The target was a bacterial protein containing a DUF3037 domain.

Target sequence: MPAPSSYDYAVIRLVPSVERGECINVGVILYCRTRRFLGVLTQLDSQRVLTLAPDIDLDAIREHLDTLMLISSGDPAVGSLSQLSQPERFHWLVSPRSTIIQISPVHSGLCTDPEAALQHLLKTMVPVTSAQAISSRSEYR

Starting nanobody (VHH) sequence: QLQLVESGGGLVQAGGSMRLSCAASRNMDNTAVGWHRQAPGKQRELVAKIFTKFTAQADSVKGRFTISRDNTKNTVYLQMNSLKVEDTAVYYCAATHLVKGQVYWGQGTQVTVSS

The predicted pose of the binder on its target:
């Protein structure tokens, strides 16, 4: 049985009005140094978001979230950020660059499989209330 | 076990156009898809890549090649315009899952540009 590894994670939050402070969780960042794993998963439930912020630019929000995922993977499409080491990319990711996309404090946990831990955290921290949650449990998720 | 099937290659005259297709056996959520090419005697090189709305192209094809995807068909396209003899190569589709890190390759399709 494999020994557990320590991981760090943060929740990605959409905060449409910084003044009111209301937020919706929209993703998770997870870093496991000993397993050399850094991943981002997002879930943007448009119905929940538009209920909170009817005038929000959903396409812009999706674009920002997709950029975070690209940075976590080290994909060359993000330019100079792909040159950073995995821990450096994690530190960049948890330092928010936008007032409406914010990152929670970093928390720690233990896992034997960081990819599974990331998916579990997404399910628990970023709930969905639509038929999309049912379809995303299939093979193509 | 994502399977990729390329199509659309063949013979074309310089200055012409061609569209390559890469059909995936399942959806490509959380997956970046790229076209690579390998000319005889040269190393395989990335030509263009797409993830959601983000695209990137090699400098040698900027302005001439456009990558796009149709999520309803699980298909990625490479539109190649103003083709040159030096574009002659076997073109490969590759998909990389951004969380799992797994890379899947197609079998390749030959593109030959004649003068």
């Amino acid at each position: 049985m494999p020994a557990p590894s320590s991981y760090d994670y943060a929740v990605i939050r959409l905060v449409p009005s910084v003044e009111r402070g209301e937020c919706i969780n929209v993703g998770v960042i997870l870093y496991c140094r000993t397993r050399r794993f850094l991943g981002v998963l997002t879930q943007l439930d448009s119905q929940r978001v538009l209920t909170l912020a009817p005038d929000i630019d959903l396409d812009a929000i999706r674009e920002h979230l997709d950029t975070l995922m690209l940075i976590s993977s080290g994909d060359p499409a993000v330019g100079s950020l792909s040159q950073l080491s995995q821990p450096e990319r994690f530190h960049w990711l948890v330092s928010p660059r936008s007032t409406i996309i914010q990152i929670s404090p970093v928390h720690s946990g233990l896992c034997t499989d960081p990819e599974a831990a990331l998916q579990h955290l997404l399910k628990t921290m970023v709930p969905v209330t639509s038929a999309q949650a049912i379809s995303s449990r299939s093979e193509y998720r | 076990q994502l399977q990729l099937v390329e199509s659309g290659g063949g013979l074309v005259q310089a200055g012409g156009s061609m569209r390559l297709s890469c059909a995936a056996s399942r959806n490509m959520d959380n997956t970046a898809v790229g076209w690579h090419r390998q000319a005889p005697g040269k190393q395989r090189e990335l030509v263009a890549k797409i993830f959601t709305k983000f695209t990137a192209q090699a400098d040698s094809v900027k302005g001439r090649f456009t990558i796009s995807r149709d999520n309803t068909k699980n298909t990625v396209y490479l539109q190649m315009n103003s083709l040159k003899v030096e574009d002659t190569a076997v073109y490969y589709c590759a998909a990389t899952h951004l969380v799992k890190g797994q890379v899947y390759w197609g079998q390749g399709t030959q593109v030959t540009v004649s003068s």

The site centred on a helical stretch of the target, where acidic Asp59, Glu63 and Asp66 led into nonpolar Met69 and Leu70. It extended to a loop carrying Asp75, Pro76 and Ala77, to strand residues Phe37, Val40 and Leu41, and to helical Glu115.

All structures and binding changes described here were predicted by computation, not observed. Residues are numbered sequentially along each chain, without an antibody scheme, and every substitution was in the binder.

## Asn30 to Trp

Asn30, in CDR1, rested against target Met69. With Trp in its place, the predicted verdict was a severely impaired binder. No reliable pose emerged, perhaps because the bulky indole could not be accommodated.

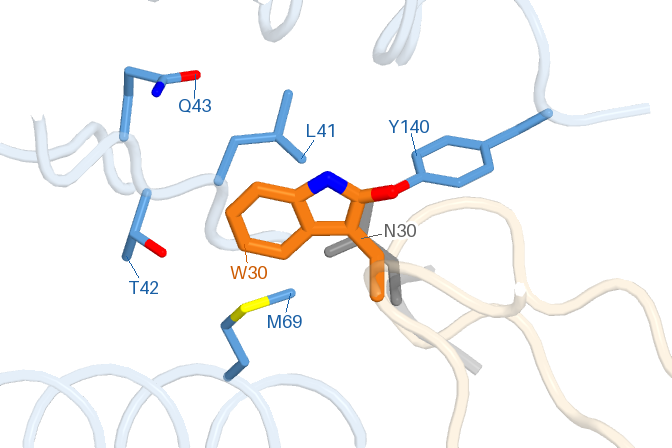
Asn30 to Trp is shown near target Leu41 and Met69, with the old side chain gray, the new one orange and target residues blue. Throughout, dashed lines are the polar contacts of just the one model drawn; the text follows the consensus of the predictions, so the two can differ.

## Phe51 to Thr

In CDR2, Phe51 covered target Asp66, Met69 and Leu70. With Thr there, the binder was predicted to rank far below the incumbent, the best design so far. Its placement became uncertain, suggesting that a small polar residue could not replace the ring's hydrophobic surface.

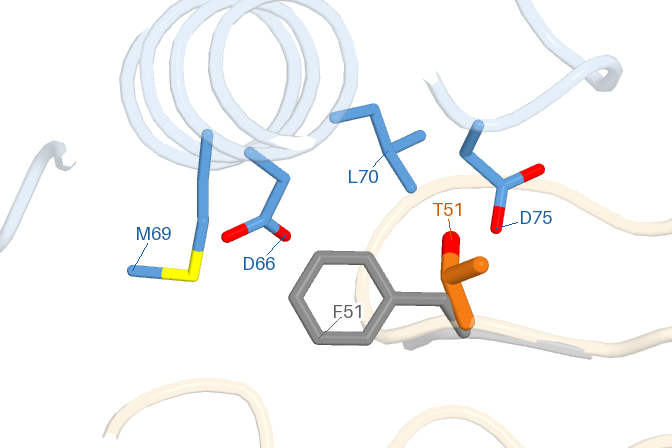
Phe51 to Thr is overlaid on the earlier pose beside target Asp66, Met69 and Leu70.

## Val99 to Thr

Val99, in CDR3, sat against target Phe37, Leu41 and Glu115. When Thr was introduced, predicted binding weakened greatly, and no dependable complex was obtained. Thr has nearly the shape of Val, so the likely cost was placing a hydroxyl against nonpolar side chains.

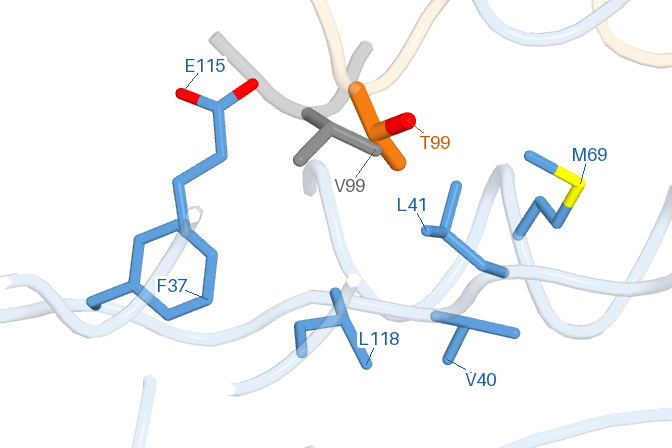
Val99 to Thr is shown with target Phe37, Leu41 and Glu115.

## Leu98 to Phe

Leu98, also in CDR3, touched target Met69 and Ser73. The computed verdict on the Phe mutant was a much poorer binder. It could not be placed reliably, possibly because a rigid ring fitted less easily than the smaller, branched Leu.

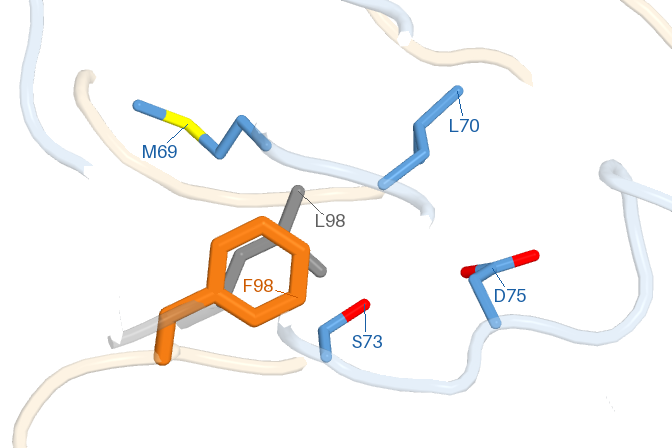
Leu98 to Phe is overlaid on the earlier pose near target Met69 and Ser73.

## Lys53 to Gln

Lys53 of CDR2 formed a salt bridge with target Asp59. With Gln, the binder was expected to fall far below the incumbent. The pose was unresolved, but a neutral amide cannot form a salt bridge, so lost attraction to the acidic helix was a plausible cause.

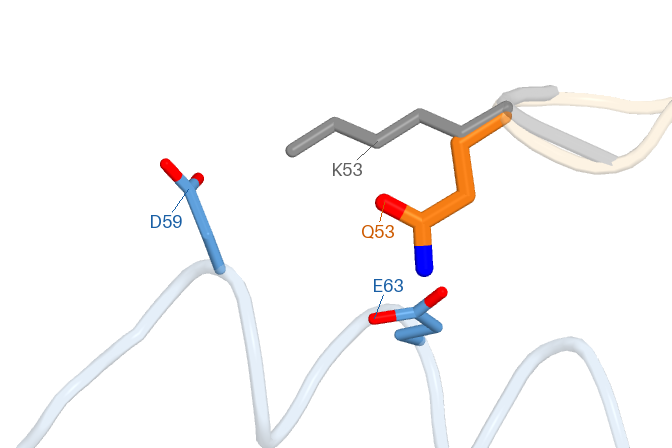
Lys53 to Gln is overlaid on the earlier pose near target Asp59 and Glu63.

## Lys49 to Arg

Lys49 of CDR2 paired with the negative charge of target Asp75. When Arg was introduced, predicted binding improved, and this mutant replaced the starting design as incumbent. Arg49 kept the salt bridge and also packed against Asp75. Its broad, flat guanidinium group probably offered more contact surface for the same charge.

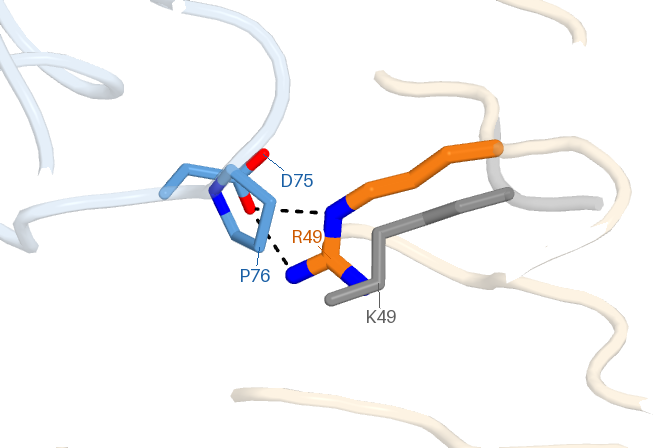
Lys49 to Arg is shown with target Asp75 and Pro76.

## Ala32 to Lys

Ala32, in CDR1, only grazed target Asp75. The Lys mutant was judged an impaired binder in the prediction and was set aside, even though Lys32 formed a salt bridge with Asp75. Since binder Arg49 already engaged that carboxylate, a second cation may have cost more in repulsion and lost hydration than it returned.

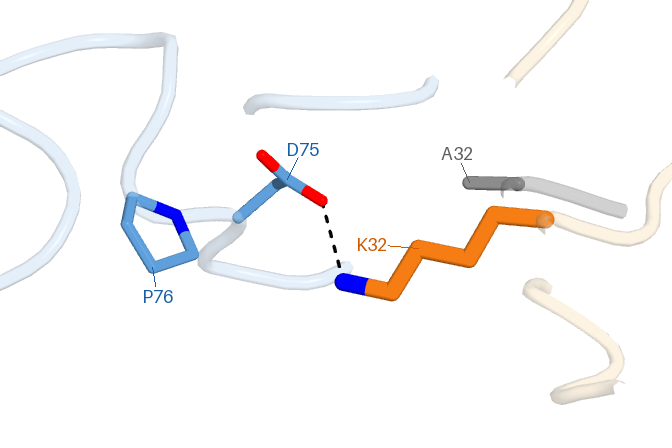
Ala32 to Lys is shown with target Asp75 and Pro76.

## Lys100 to Ser

Lys100 of CDR3 lay against target Glu115. With Ser, the binder was predicted to rank above the incumbent, and the substitution was carried forward with Arg49. Ser100 scarcely reached Glu115, while binder Lys53 gained a salt bridge to target Glu63. Lys100 had made no salt bridge despite its acidic neighbour, so shortening it may have cost little and let the binder settle differently.

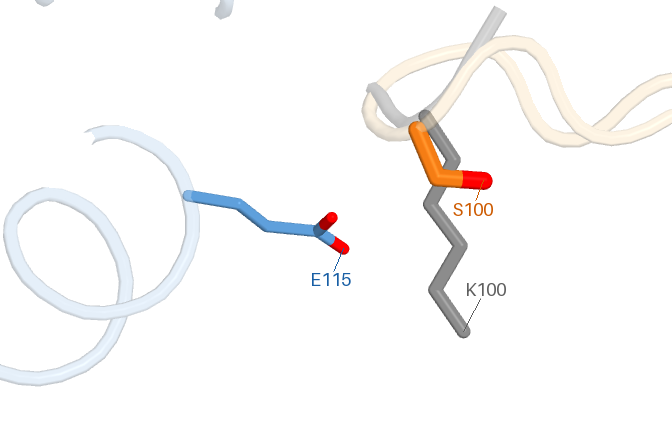
Lys100 to Ser is shown with target Glu115.

## Asn30 to Ala

Asn30 still leaned on target Met69. When Ala was introduced into the incumbent, modelled binding weakened sharply. Ala30 retained the Met69 contact, so the contacts did not explain the loss. Because both larger and smaller replacements fared badly, the amide or backbone preferences of Asn may have mattered.

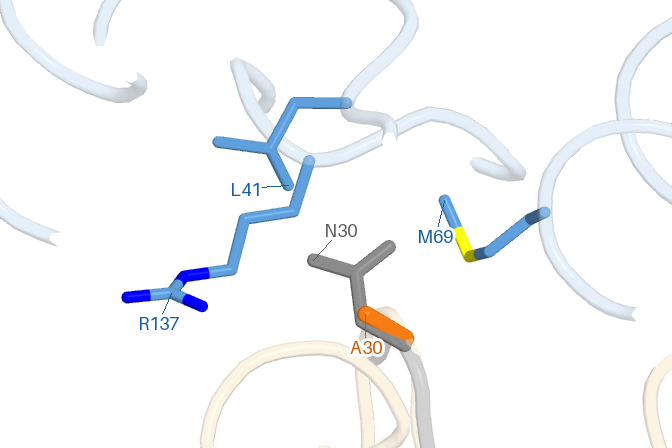
Asn30 to Ala is shown with target Leu41, Met69 and Arg137.

## Arg49 to His

Arg49 held target Asp75 through both packing and a salt bridge. The verdict on the His mutant was a large loss of predicted binding. No trustworthy pose was found. Being shorter and mostly uncharged at neutral pH, His probably could not maintain the ion pair.

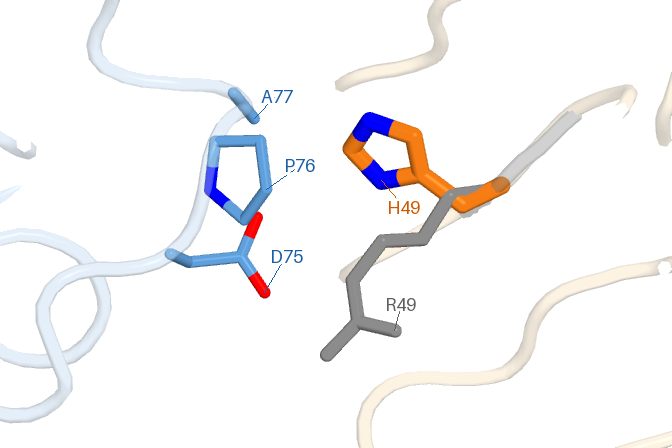
Arg49 to His is overlaid on the earlier pose beside target Asp75, Pro76 and Ala77.

## Phe54 to Ile

In the incumbent, Phe54 of CDR2 lay along target Glu63, Asp66 and Leu70. With Ile, the binder was predicted to rank far higher, and it became the new incumbent.

Ile54 kept those neighbours and also reached target Thr67, which Phe had touched in the starting design. Elsewhere, binder Leu46 in the framework met target Pro76, binder Ala56 met target Ala77, and binder Leu98 met target Leu70, although the bridge from Lys53 to target Glu63 was lost. The compact, branched side chain probably let the binder seat more closely against both helix and loop.

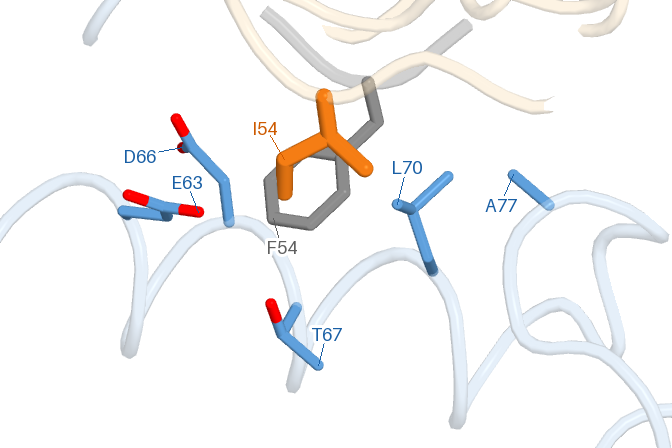
Phe54 to Ile is shown with target Glu63, Asp66, Thr67 and Leu70.

## Phe51 to Trp

Phe51 remained on target Asp66, Met69 and Leu70. When Trp was introduced, computed binding fell steeply and the pose became uncertain. Aromatic character alone was apparently insufficient, and the larger ring system may have crowded the helix.

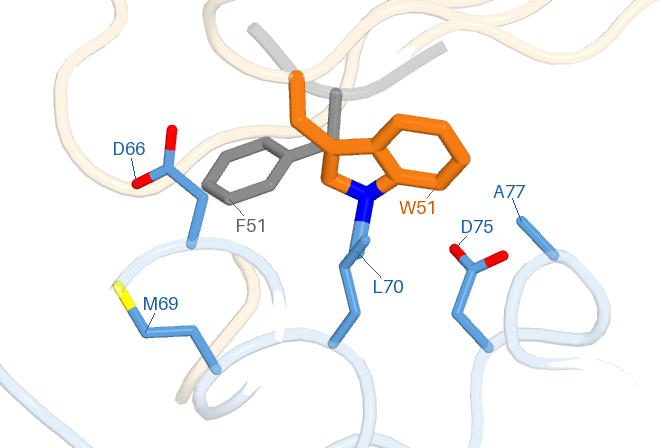
Phe51 to Trp is shown with target Asp66, Met69, Leu70 and Asp75.

## Phe51 to Val

The same Phe, spanning target Asp66, Met69 and Leu70, was next changed to Val. The predicted verdict was a greatly impaired binder, with no well-defined placement. Val preserved hydrophobicity but was probably too short to cover the patch.

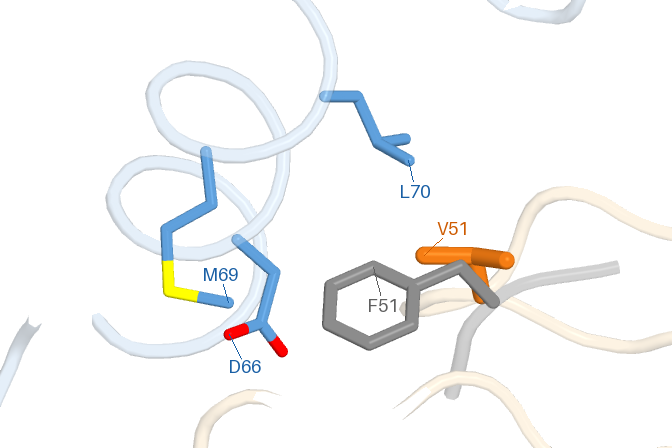
Phe51 to Val is shown with target Asp66, Met69 and Leu70.

## Phe51 to Arg

The target contacts of Phe51 included acidic Asp66 as well as Met69 and Leu70. With Arg, the binder was expected to rank far beneath the incumbent. No credible pose emerged to support pairing with Asp66, and a charged group likely suited the nonpolar neighbours poorly.

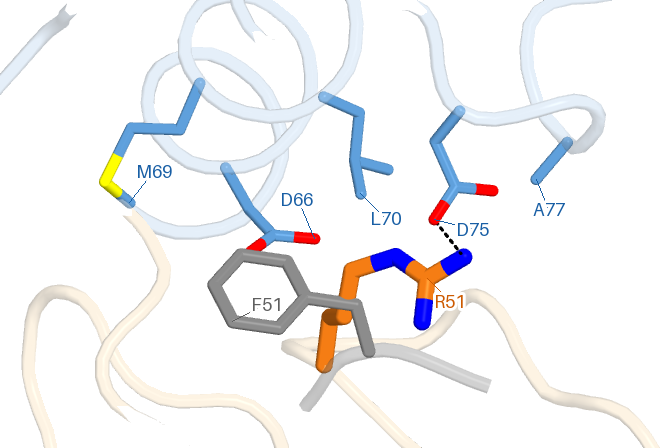
Phe51 to Arg is shown with target Asp66, Met69, Leu70 and Asp75.

## Leu98 to His

By now Leu98 contacted target Met69, Leu70, Ser73 and Asp75. When His was introduced, predicted binding was much weaker. His98 formed hydrogen bonds to target Ser72 and the backbone of Val40 and Met69, but packed only against Met69. Binder Asn30 also lost target Met69, and binder Leu46 lost target Pro76. The new hydrogen bonds apparently did not repay the lost packing. As with Phe, a ring seemed a poor substitute for Leu.

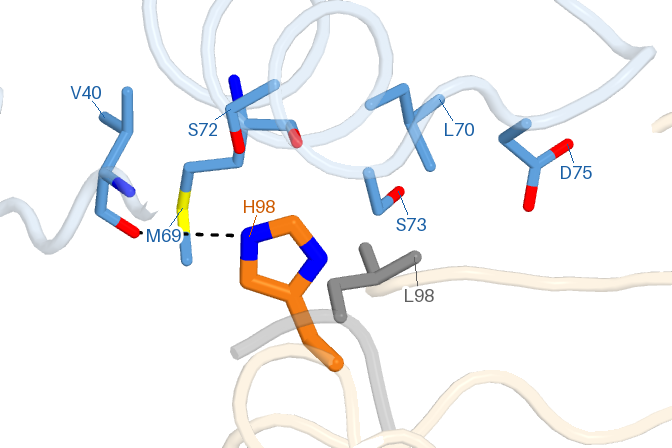
Leu98 to His is shown with target Val40, Met69, Leu70 and Ser72.

## Arg49 to Lys

Arg49 now touched target Ala77 as well as its salt-bridge partner, Asp75. The computed verdict on restoring Lys was an impaired binder. Lys49 kept both the bridge and the packing with Asp75 but missed Ala77, while binder Leu46 and Leu98 parted from target Pro76 and Asp75, respectively. Retained charge probably explained why the loss was milder than with His, while the shape of Arg appeared to support the surrounding fit.

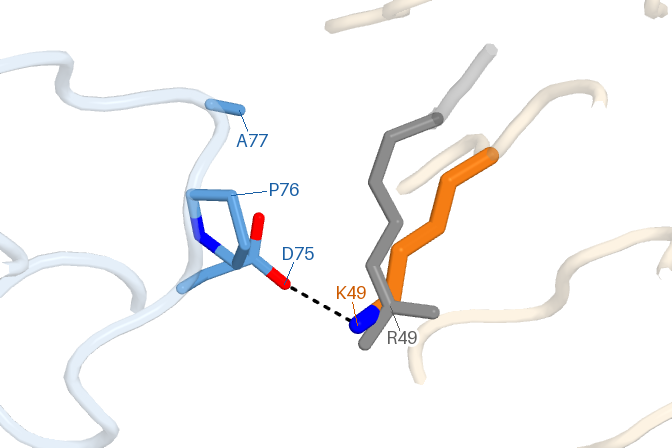
Arg49 to Lys is shown with target Asp75, Pro76 and Ala77.

## Ala32 to Asp

Ala32 lay at the fringe of contact with target Leu70 and Asp75. With Asp, the binder was predicted to rank far below the incumbent and could not be positioned with confidence. Repulsion from Asp75 was a likely contributor. Since Lys had also fared worse, the position seemed to prefer a small, uncharged residue.

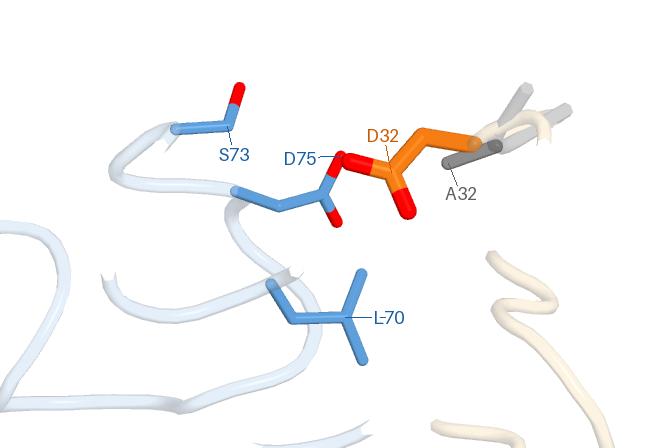
Ala32 to Asp is overlaid on the earlier pose near target Leu70, Ser73 and Asp75.

## What the predictions favoured

The best design combined Lys49 to Arg, Phe54 to Ile and Lys100 to Ser. It was predicted to be a far better binder than the start, and its interface was modelled with confidence.

Final sequence: QLQLVESGGGLVQAGGSMRLSCAASRNMDNTAVGWHRQAPGKQRELVARIFTKITAQADSVKGRFTISRDNTKNTVYLQMNSLKVEDTAVYYCAATHLVSGQVYWGQGTQVTVSS

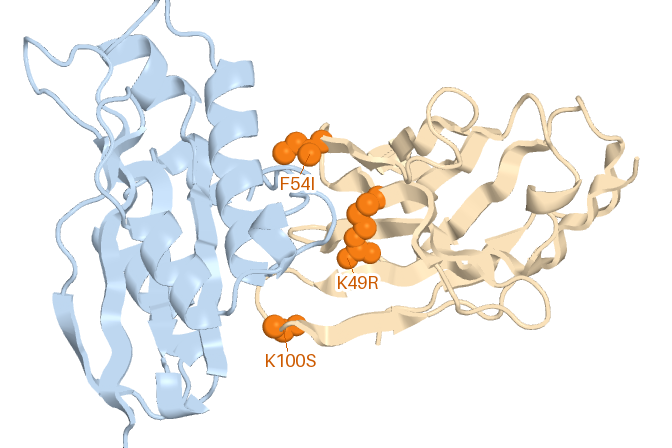
The final complex is shown with the target pale blue, the binder pale orange and the side chains that differ from the start as orange spheres.

The predictions favoured a closely fitted nonpolar core, with binder Phe51, Ile54 and Leu98 around target Met69 and Leu70, and binder Val99 against target Phe37 and Leu41. Shape appeared to matter alongside hydrophobicity: position 51 preferred Phe to every alternative tried, whereas positions 54 and 98 preferred branched aliphatic side chains to rings.

Around this core, they favoured Arg at binder position 49 facing target Asp75, Asn at 30, and the small residues Ala at 32 and Ser at 100. Binder Thr52 hydrogen-bonded to target Asp66, and binder Leu46 and Ala56 touched the target loop, but these were never varied. Lys was preferred to Gln at 53 in the starting design, although its salt bridges were not among the final contacts.

The changes to avoid were polar groups in the core, larger rings at 51 or 98, either charge at 32, and loss of the positive charge at 49. An added salt bridge or hydrogen bond did not by itself ensure better predicted binding, and the one large gain came with packing that spread across more of the site.